# Side chain by side chain: a minibinder for an archaeal helicase domain

The target is an ATP-dependent helicase C-terminal domain-containing protein from Candidatus Poseidoniales, and the sequence used here may be just one domain of it. The site is mostly helical, with some neighbouring loops. The binder is a 66-residue miniprotein that faces it mainly with a strand and a helix.

Target: MVVATDVTTTYRQRSPANTARMQEHLRALIQAAPGHVAVFAPSYALLEEIVTDAHWPVHRTVVESSDWDKSKADEVLDTLEREREAGRKVLLAGTFGARLSEGVDYRGGLLDAVACIGLPIAPPGVVQDGLKAFVGERFGKDKSWRYTMTQPAVNRVLQAMGRPIRGIDDRAVVLLLEQRCEQPMYRKCFPGDLQMVPMSDPSGLKRLAERFYRRVPRVPTP

Starting binder: MSEKVLLQSRVASGYMTLDLRALLVDGRLRIEVELTDDGTSSAEDREIFSGIREFFKEFARRRYGR

Predicted structure:
Amino acid sequence: MVVATDVTTTYRQRSPANTARMQEHLRALIQAAPGHVAVFAPSYALLEEIVTDAHWPVHRTVVESSDWDKSKADEVLDTLEREREAGRKVLLAGTFGARLSEGVDYRGGLLDAVACIGLPIAPPGVVQDGLKAFVGERFGKDKSWRYTMTQPAVNRVLQAMGRPIRGIDDRAVVLLLEQRCEQPMYRKCFPGDLQMVPMSDPSGLKRLAERFYRRVPRVPTP
Amino acid sequence: MSEKVLLQSRVASGYMTLDLRALLVDGRLRIEVELTDDGTSSAEDREIFSGIREFFKEFARRRYGR
Repeated sequence: MVVATDVTTTYRQRSPANTARMQEHLRALIQAAPGHVAVFAPSYALLEEIVTDAHWPVHRTVVESSDWDKSKADEVLDTLEREREAGRKVLLAGTFGARLSEGVDYRGGLLDAVACIGLPIAPPGVVQDGLKAFVGERFGKDKSWRYTMTQPAVNRVLQAMGRPIRGIDDRAVVLLLEQRCEQPMYRKCFPGDLQMVPMSDPSGLKRLAERFYRRVPRVPTP
Repeated sequence: MSEKVLLQSRVASGYMTLDLRALLVDGRLRIEVELTDDGTSSAEDREIFSGIREFFKEFARRRYGR
């Protein structure tokens, strides 16, 4: 799992330069991947800013809509299978916590890479603030933040990675476009045996990913 | 039949998640709780989640109940 350490979705650190750098990393990953790549963002606004309004070296980009149901998600799976058989690369774009990131089982080998933009930290709100206060008062401030804020956000990222549970299939490259993932309070929310490789160079990312794909070739004979 | 989501939240410890929803179904408050647990939760996690569930139920009843 690769962490881009030079980008973040932290609100006060958002900028055109940060967006462009995220796009450089994502483009490098897409160029290295032999097949389909999925990208997930914390909101449709961020997905639009970083992914939807840009051009990618793929056959097509498929973007999740907030009103997609299970039937539409199943159609997208069928499209991915057909395009893979035709040797065509698709960029699949969606948001954390929606159909594509949590409600779909990408059959083995259907995705060669997954990119995760930022962290889907819950927004402030009356019920969320109440839960945080309740847990903090009764069980301690450290558990309050972890149970209500950091762990739920990391779990959505782990879900989007496709196989977050013991004995994960590692046939896909995972890219985290969020420097906070290396901070202790977020890193401890990830599985302890999950290796994070820091990366701040898109060309280096591309070379690393190309080396990985050479070791685990995905070529069913024609 | 009408269904409206009034509140929703998610809390987590490790791979264990608790999804909490308060709904208005045909004018009546309904509280839905879904626990995702792969059997790795601790006794402390289960105690904390139990407290969270009861807090959420009471919060929803005070705001939308009766």

All structures and binding changes here come from a computational model, and none has been measured. Each mutant is built on the running best and compared with it. Substitutions are always in the binder.

## 1. Phe55Met

Q: How would you characterise the binding outcome of Phe55Met?

A: Predicted binding is severely impaired. Phe55, on the binder's helix, rests against the target's Gly130, Leu131 and Phe134. With methionine, the model cannot place the binder with confidence, so there are no new contacts to read. A flexible chain may be a poor stand-in for a flat ring here.

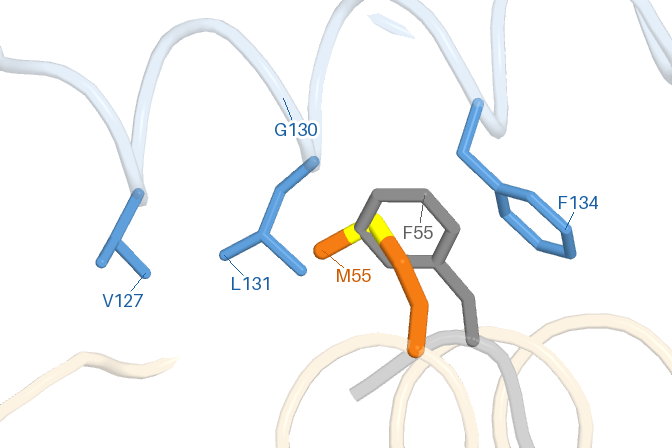
Phe55Met near the target's Val127, Gly130, Leu131 and Phe134, with the old side chain gray, the new one orange and target residues blue. In every panel, a dashed line is a polar contact in that particular model; a bond that most other predictions lack is treated as absent in the text.

## 2. Phe55Trp

Q: Compared with the running best, does Phe55Trp improve binding?

A: Yes, predicted binding improves. Tryptophan covers the same target residues, Gly130, Leu131 and Phe134. Glycine has no side chain, which probably leaves room for a broader ring to lie against the target helix. Elsewhere, the binder's Leu20 and Ile52 gain hydrophobic contacts, while Leu7 loses one and Ser13 loses a hydrogen bond. Phe55Trp becomes the running best.

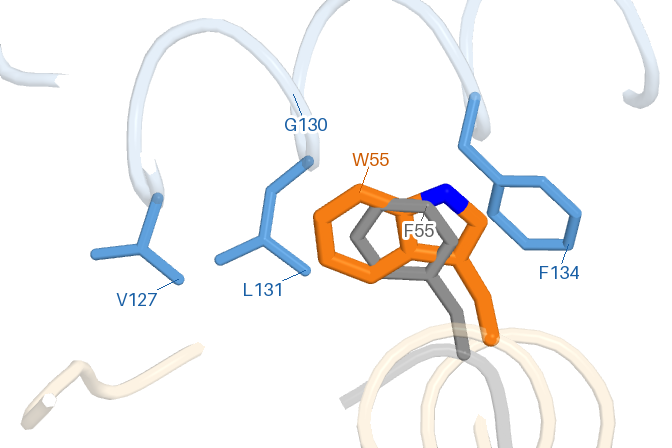
Phe55Trp beside the target's Val127, Gly130, Leu131 and Phe134.

## 3. Asp45Tyr

Q: What happens to binding if we go with Asp45Tyr?

A: It is predicted to get much weaker. Asp45, on the binder's helix, hydrogen-bonds to the target's Tyr147, whereas the new tyrosine finds no lasting partner. A bulky ring probably cannot put its polar tip where the short carboxylate sits.

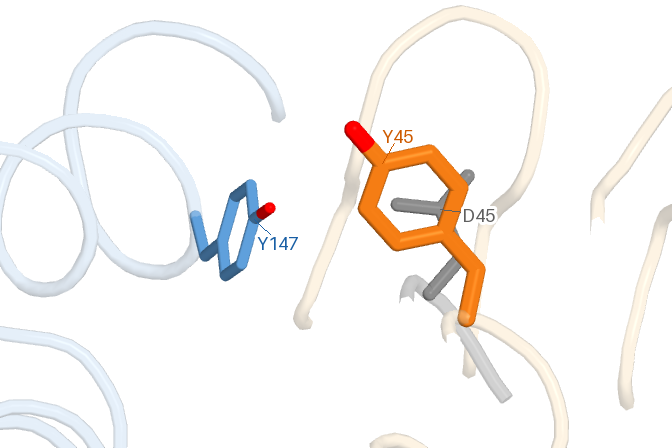
Asp45Tyr with the target's Tyr147.

## 4. Trp55Leu

Q: What is the binding outcome of Trp55Leu?

A: Binding is heavily impaired in the model. Leucine still reaches the target's Leu131 and Phe134 but leaves Gly130 uncovered. Taken with the methionine result, this suggests that hydrophobicity alone is not enough and that the patch suits a broad aromatic face. Trp55 stays.

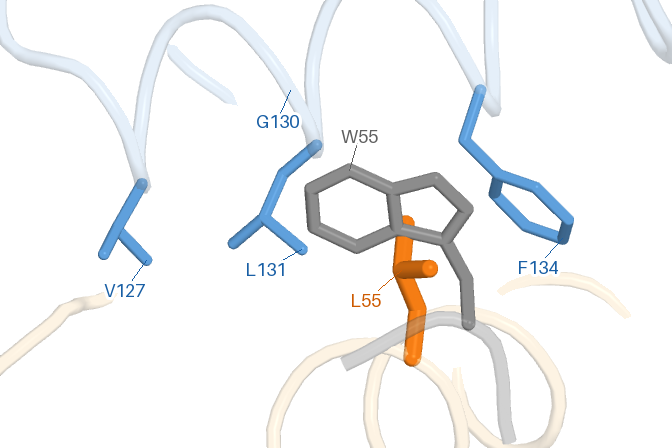
Trp55Leu against the target's Val127, Gly130, Leu131 and Phe134.

## 5. Val11Tyr

Q: Does Val11Tyr bind better than the running best?

A: No, predicted binding declines sharply. Val11, on the binder's first strand, nestles against the target's Thr148, while tyrosine meets Leu131 instead. Hydrogen bonds along the strand also vanish: binder Ser9 to target Gln128, and the backbone bond from binder Ala12 to target Tyr147. The larger side chain seems to lever the strand out of position.

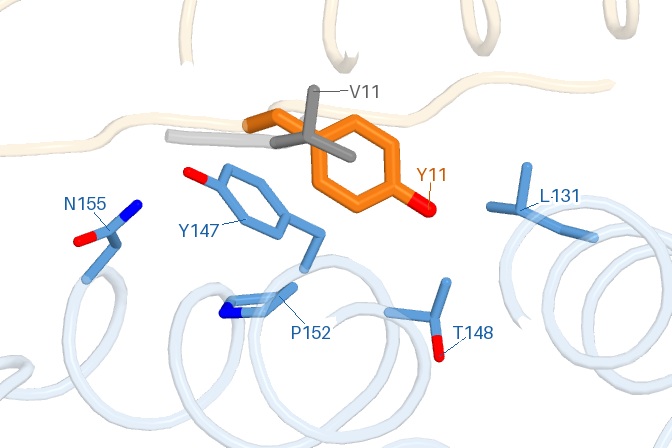
Val11Tyr, with the old binder laid onto the new pose, among the target's Leu131, Tyr147, Thr148, Pro152 and Asn155.

## 6. Ala12Val

Q: What does Ala12Val do to binding?

A: Computed binding gets far weaker. Like alanine, valine makes the backbone hydrogen bond to the target's Tyr147 and touches Gln151 and Pro152, so its own contacts do not explain the drop. The neighbouring binder residue, Val11, does lose the target's Thr148. Perhaps a branched side chain is too much where the backbones come this close.

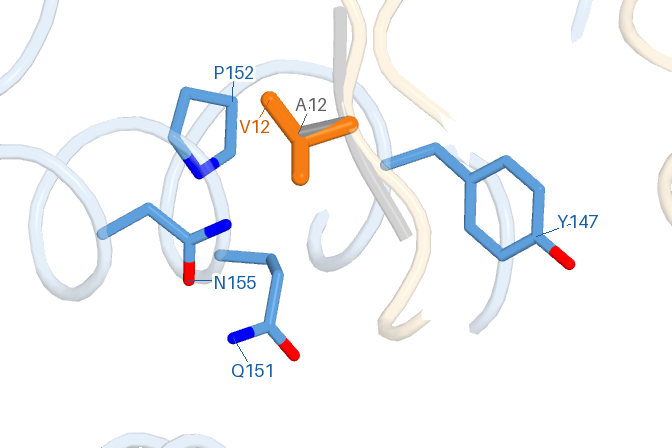
Ala12Val with the target's Tyr147, Gln151, Pro152 and Asn155.

## 7. Phe56Lys

Q: How would you describe the binding outcome of Phe56Lys?

A: Predicted binding is badly impaired. Phe56, on the binder's helix, leans on the target's Val127, and the lysine mutant yields no reliable bound structure. Burying a charge against a hydrophobic surface is costly, which is a plausible cause.

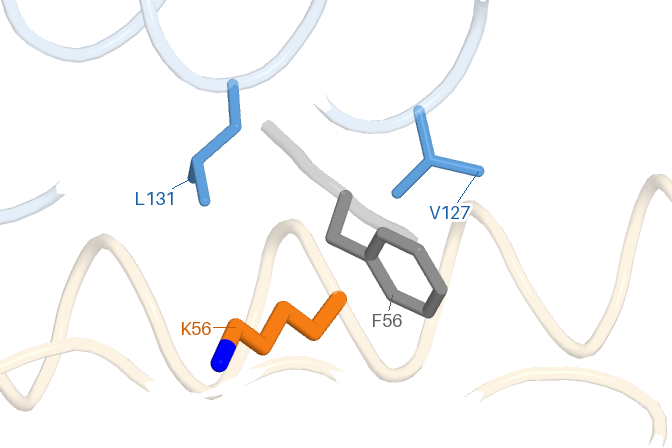
Phe56Lys near the target's Val127 and Leu131.

## 8. Arg10Phe

Q: Is Arg10Phe an improvement on the running best?

A: No, modelled binding declines. Arg10, on the binder's first strand, sits near the target's Arg156, another positive charge. Phenylalanine removes that pairing and settles against the target's Pro152, which sounds helpful. However, the binder's Leu20, Glu44 and Ile52 each lose a contact, and although others form, the trade appears unfavorable.

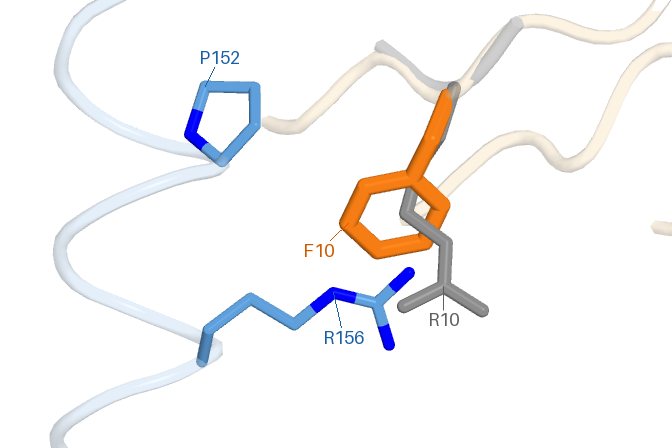
Arg10Phe beside the target's Pro152 and Arg156.

## 9. Glu44Ile

Q: What happens to binding with Glu44Ile?

A: It is expected to get much weaker. Glu44, on the binder's helix, lies along the target's Lys143 and forms a salt bridge with it. Isoleucine has no charge to offer and keeps no consistent hold on the target. Losing the ion pair is probably part of the cost.

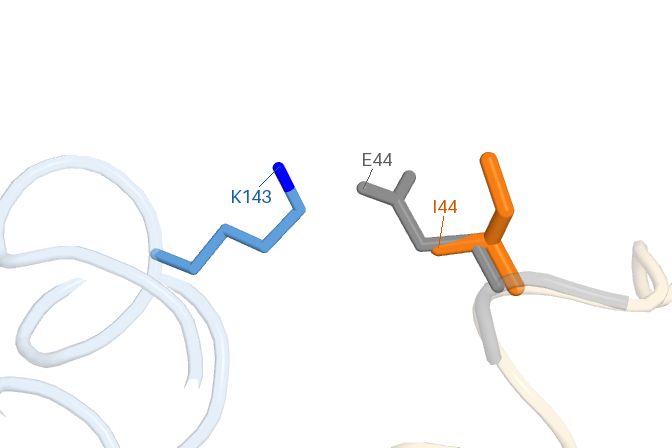
Glu44Ile with the target's Lys143.

## 10. Glu44Arg

Q: How does the binding outcome of Glu44Arg look?

A: Predicted binding is impaired. The salt bridge gives way to a positive charge next to the target's positive Lys143. Both replacements at this position point to a preference for the acid, though the contacts do not explain why arginine costs less than isoleucine.

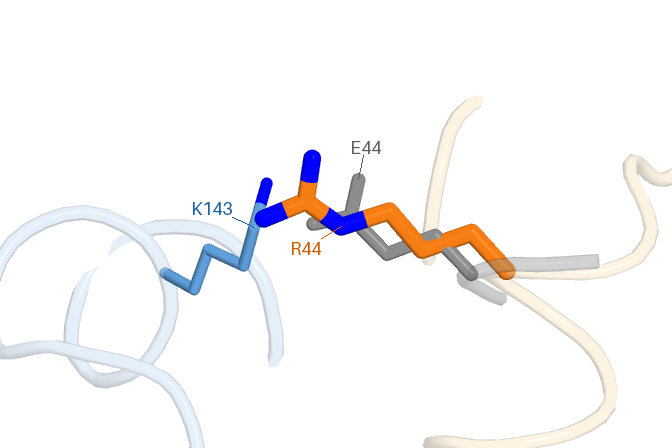
Glu44Arg next to the target's Lys143.

## 11. Asp45Gly

Q: Set against the running best, does Asp45Gly improve binding?

A: No, computed binding declines. Without a side chain, the hydrogen bond to the target's Tyr147 disappears, and the binder's Phe49 loses touch with that tyrosine too. Glycine can also loosen a helix. Since both a smaller and a larger residue fare worse, the aspartate's hydrogen bond probably matters.

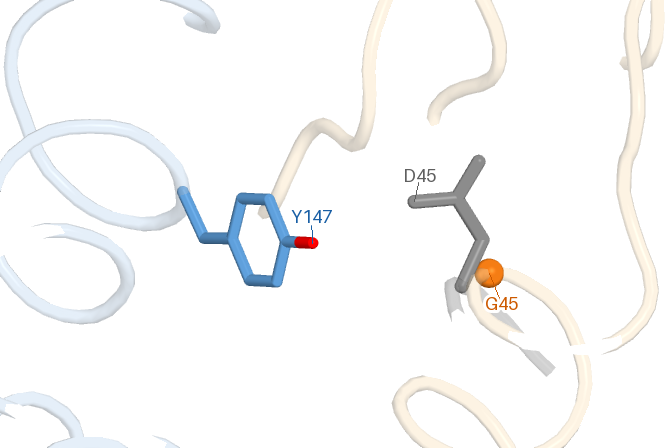
Asp45Gly beside the target's Tyr147.

## 12. Ser13Trp

Q: What happens to binding if we make Ser13Trp?

A: The model has it getting far weaker. Ser13, at the end of the binder's first strand, touches the target's Tyr147, and tryptophan extends that reach to Lys143 and Arg146. But the binder's Glu44 and Ile48 stop nestling against Lys143, and its Glu47 leaves the target's Phe139. The ring seems to win its contacts by crowding out the binder's own helix.

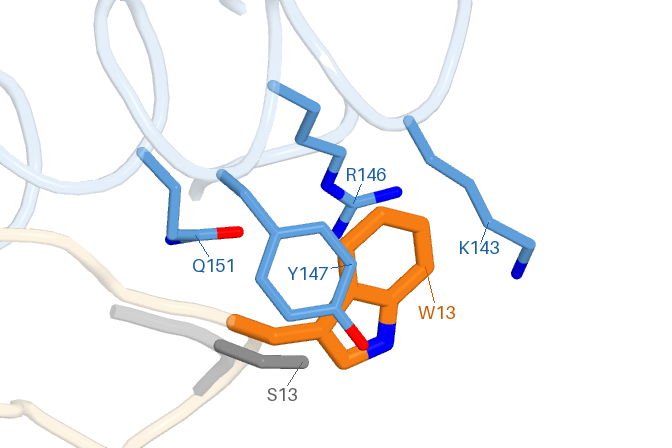
Ser13Trp among the target's Lys143, Arg146, Tyr147 and Gln151.

## 13. Thr17Leu

Q: How would you characterise binding after Thr17Leu?

A: Predicted binding is essentially unchanged. This position, on the binder's second strand, only grazes the target's Asn155 with either side chain. It is likely too peripheral for the swap to matter, and Thr17 stays.

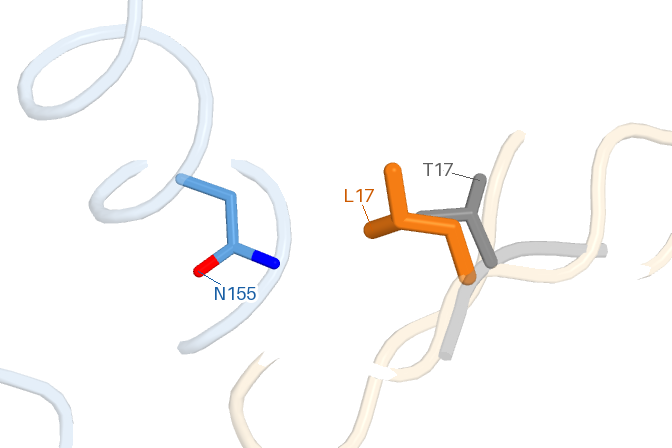
Thr17Leu near the target's Asn155.

## 14. Ile48Leu

Q: Does Ile48Leu improve on the running best?

A: No, predicted binding declines. Ile48, on the binder's helix, fits among the target's Phe139, Lys143 and Tyr147. Leucine keeps the aromatic partners but loses Lys143, and the binder's Glu44 also stops lying against that lysine. These side chains are the same size, so the branch point probably makes the difference.

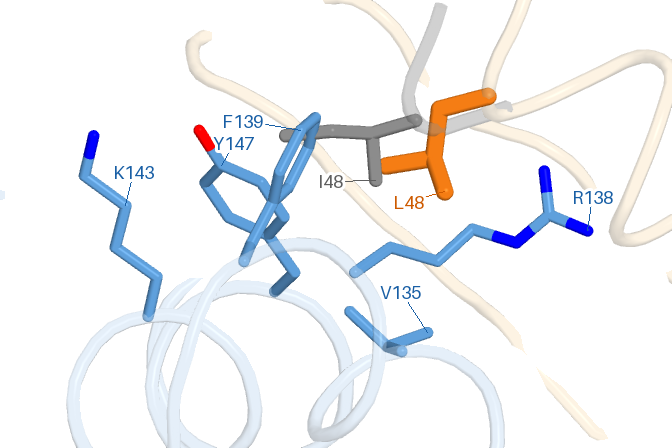
Ile48Leu with the target's Val135, Arg138, Phe139, Lys143 and Tyr147.

## 15. Gly51Ala

Q: What happens to binding if we go with Gly51Ala?

A: It is predicted to improve. Gly51, on the binder's helix, only brushes the target's Phe134 and Arg138, whereas alanine's methyl group sits against Phe134 and Phe139. It probably fills a small hydrophobic gap, and alanine also favors a helix more than glycine does. Nearby, the binder's Ile52 trades the target's Phe134 for Leu131. Gly51Ala is carried forward.

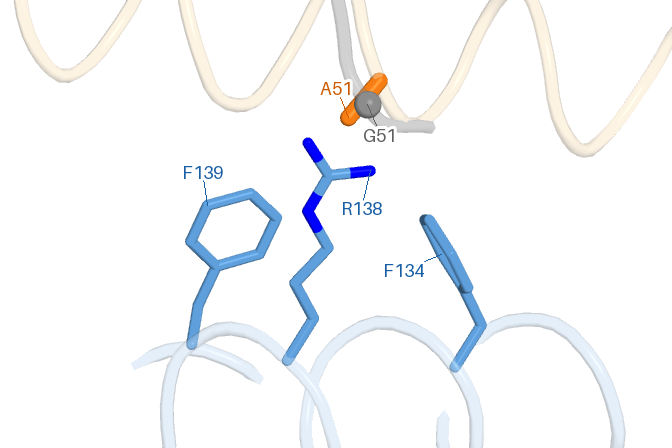
Gly51Ala beside the target's Phe134, Arg138 and Phe139.

## The resulting design

The best design overall is Gly51Ala+Phe55Trp. It is predicted to bind far better than the starting binder, with a confidently modelled interface.

Final binder: MSEKVLLQSRVASGYMTLDLRALLVDGRLRIEVELTDDGTSSAEDREIFSAIREWFKEFARRRYGR

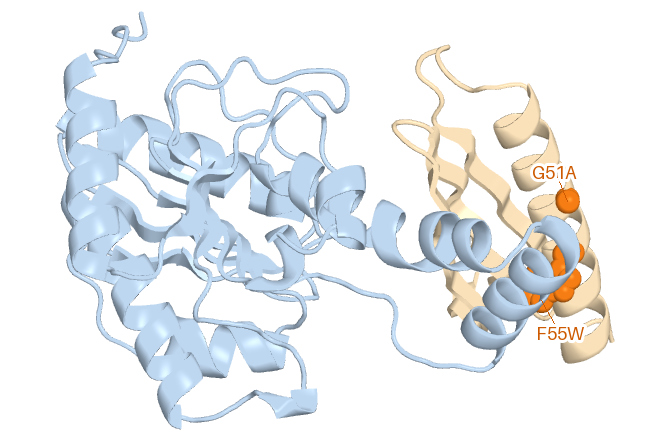
The final complex, with the target pale blue, the binder pale orange and the side chains that differ from the start as orange spheres.

## What this target wants

The predictions favor a binder helix that closely covers the target's hydrophobic stretch from Val126 to Phe139. That means a broad aromatic at binder position 55, preferably tryptophan, a methyl group at 51, phenylalanine rather than lysine at 56, and isoleucine rather than leucine at 48. The binder's Ile52 and Phe59 extend this surface but are untested.

Earlier in the helix, the predictions favor acids: Glu44 for the target's Lys143 and Asp45 for its Tyr147. On the strand, they favor compact residues at 11, 12 and 13, with Ala12 making its backbone hydrogen bond to the target's Tyr147. Arginine is preferred to phenylalanine at 10, while 17 accepts threonine or leucine.

The changes to avoid, by these predictions, are adding bulk to that tight strand, replacing either acid, putting a charge on the hydrophobic patch, and giving up the ring at position 55.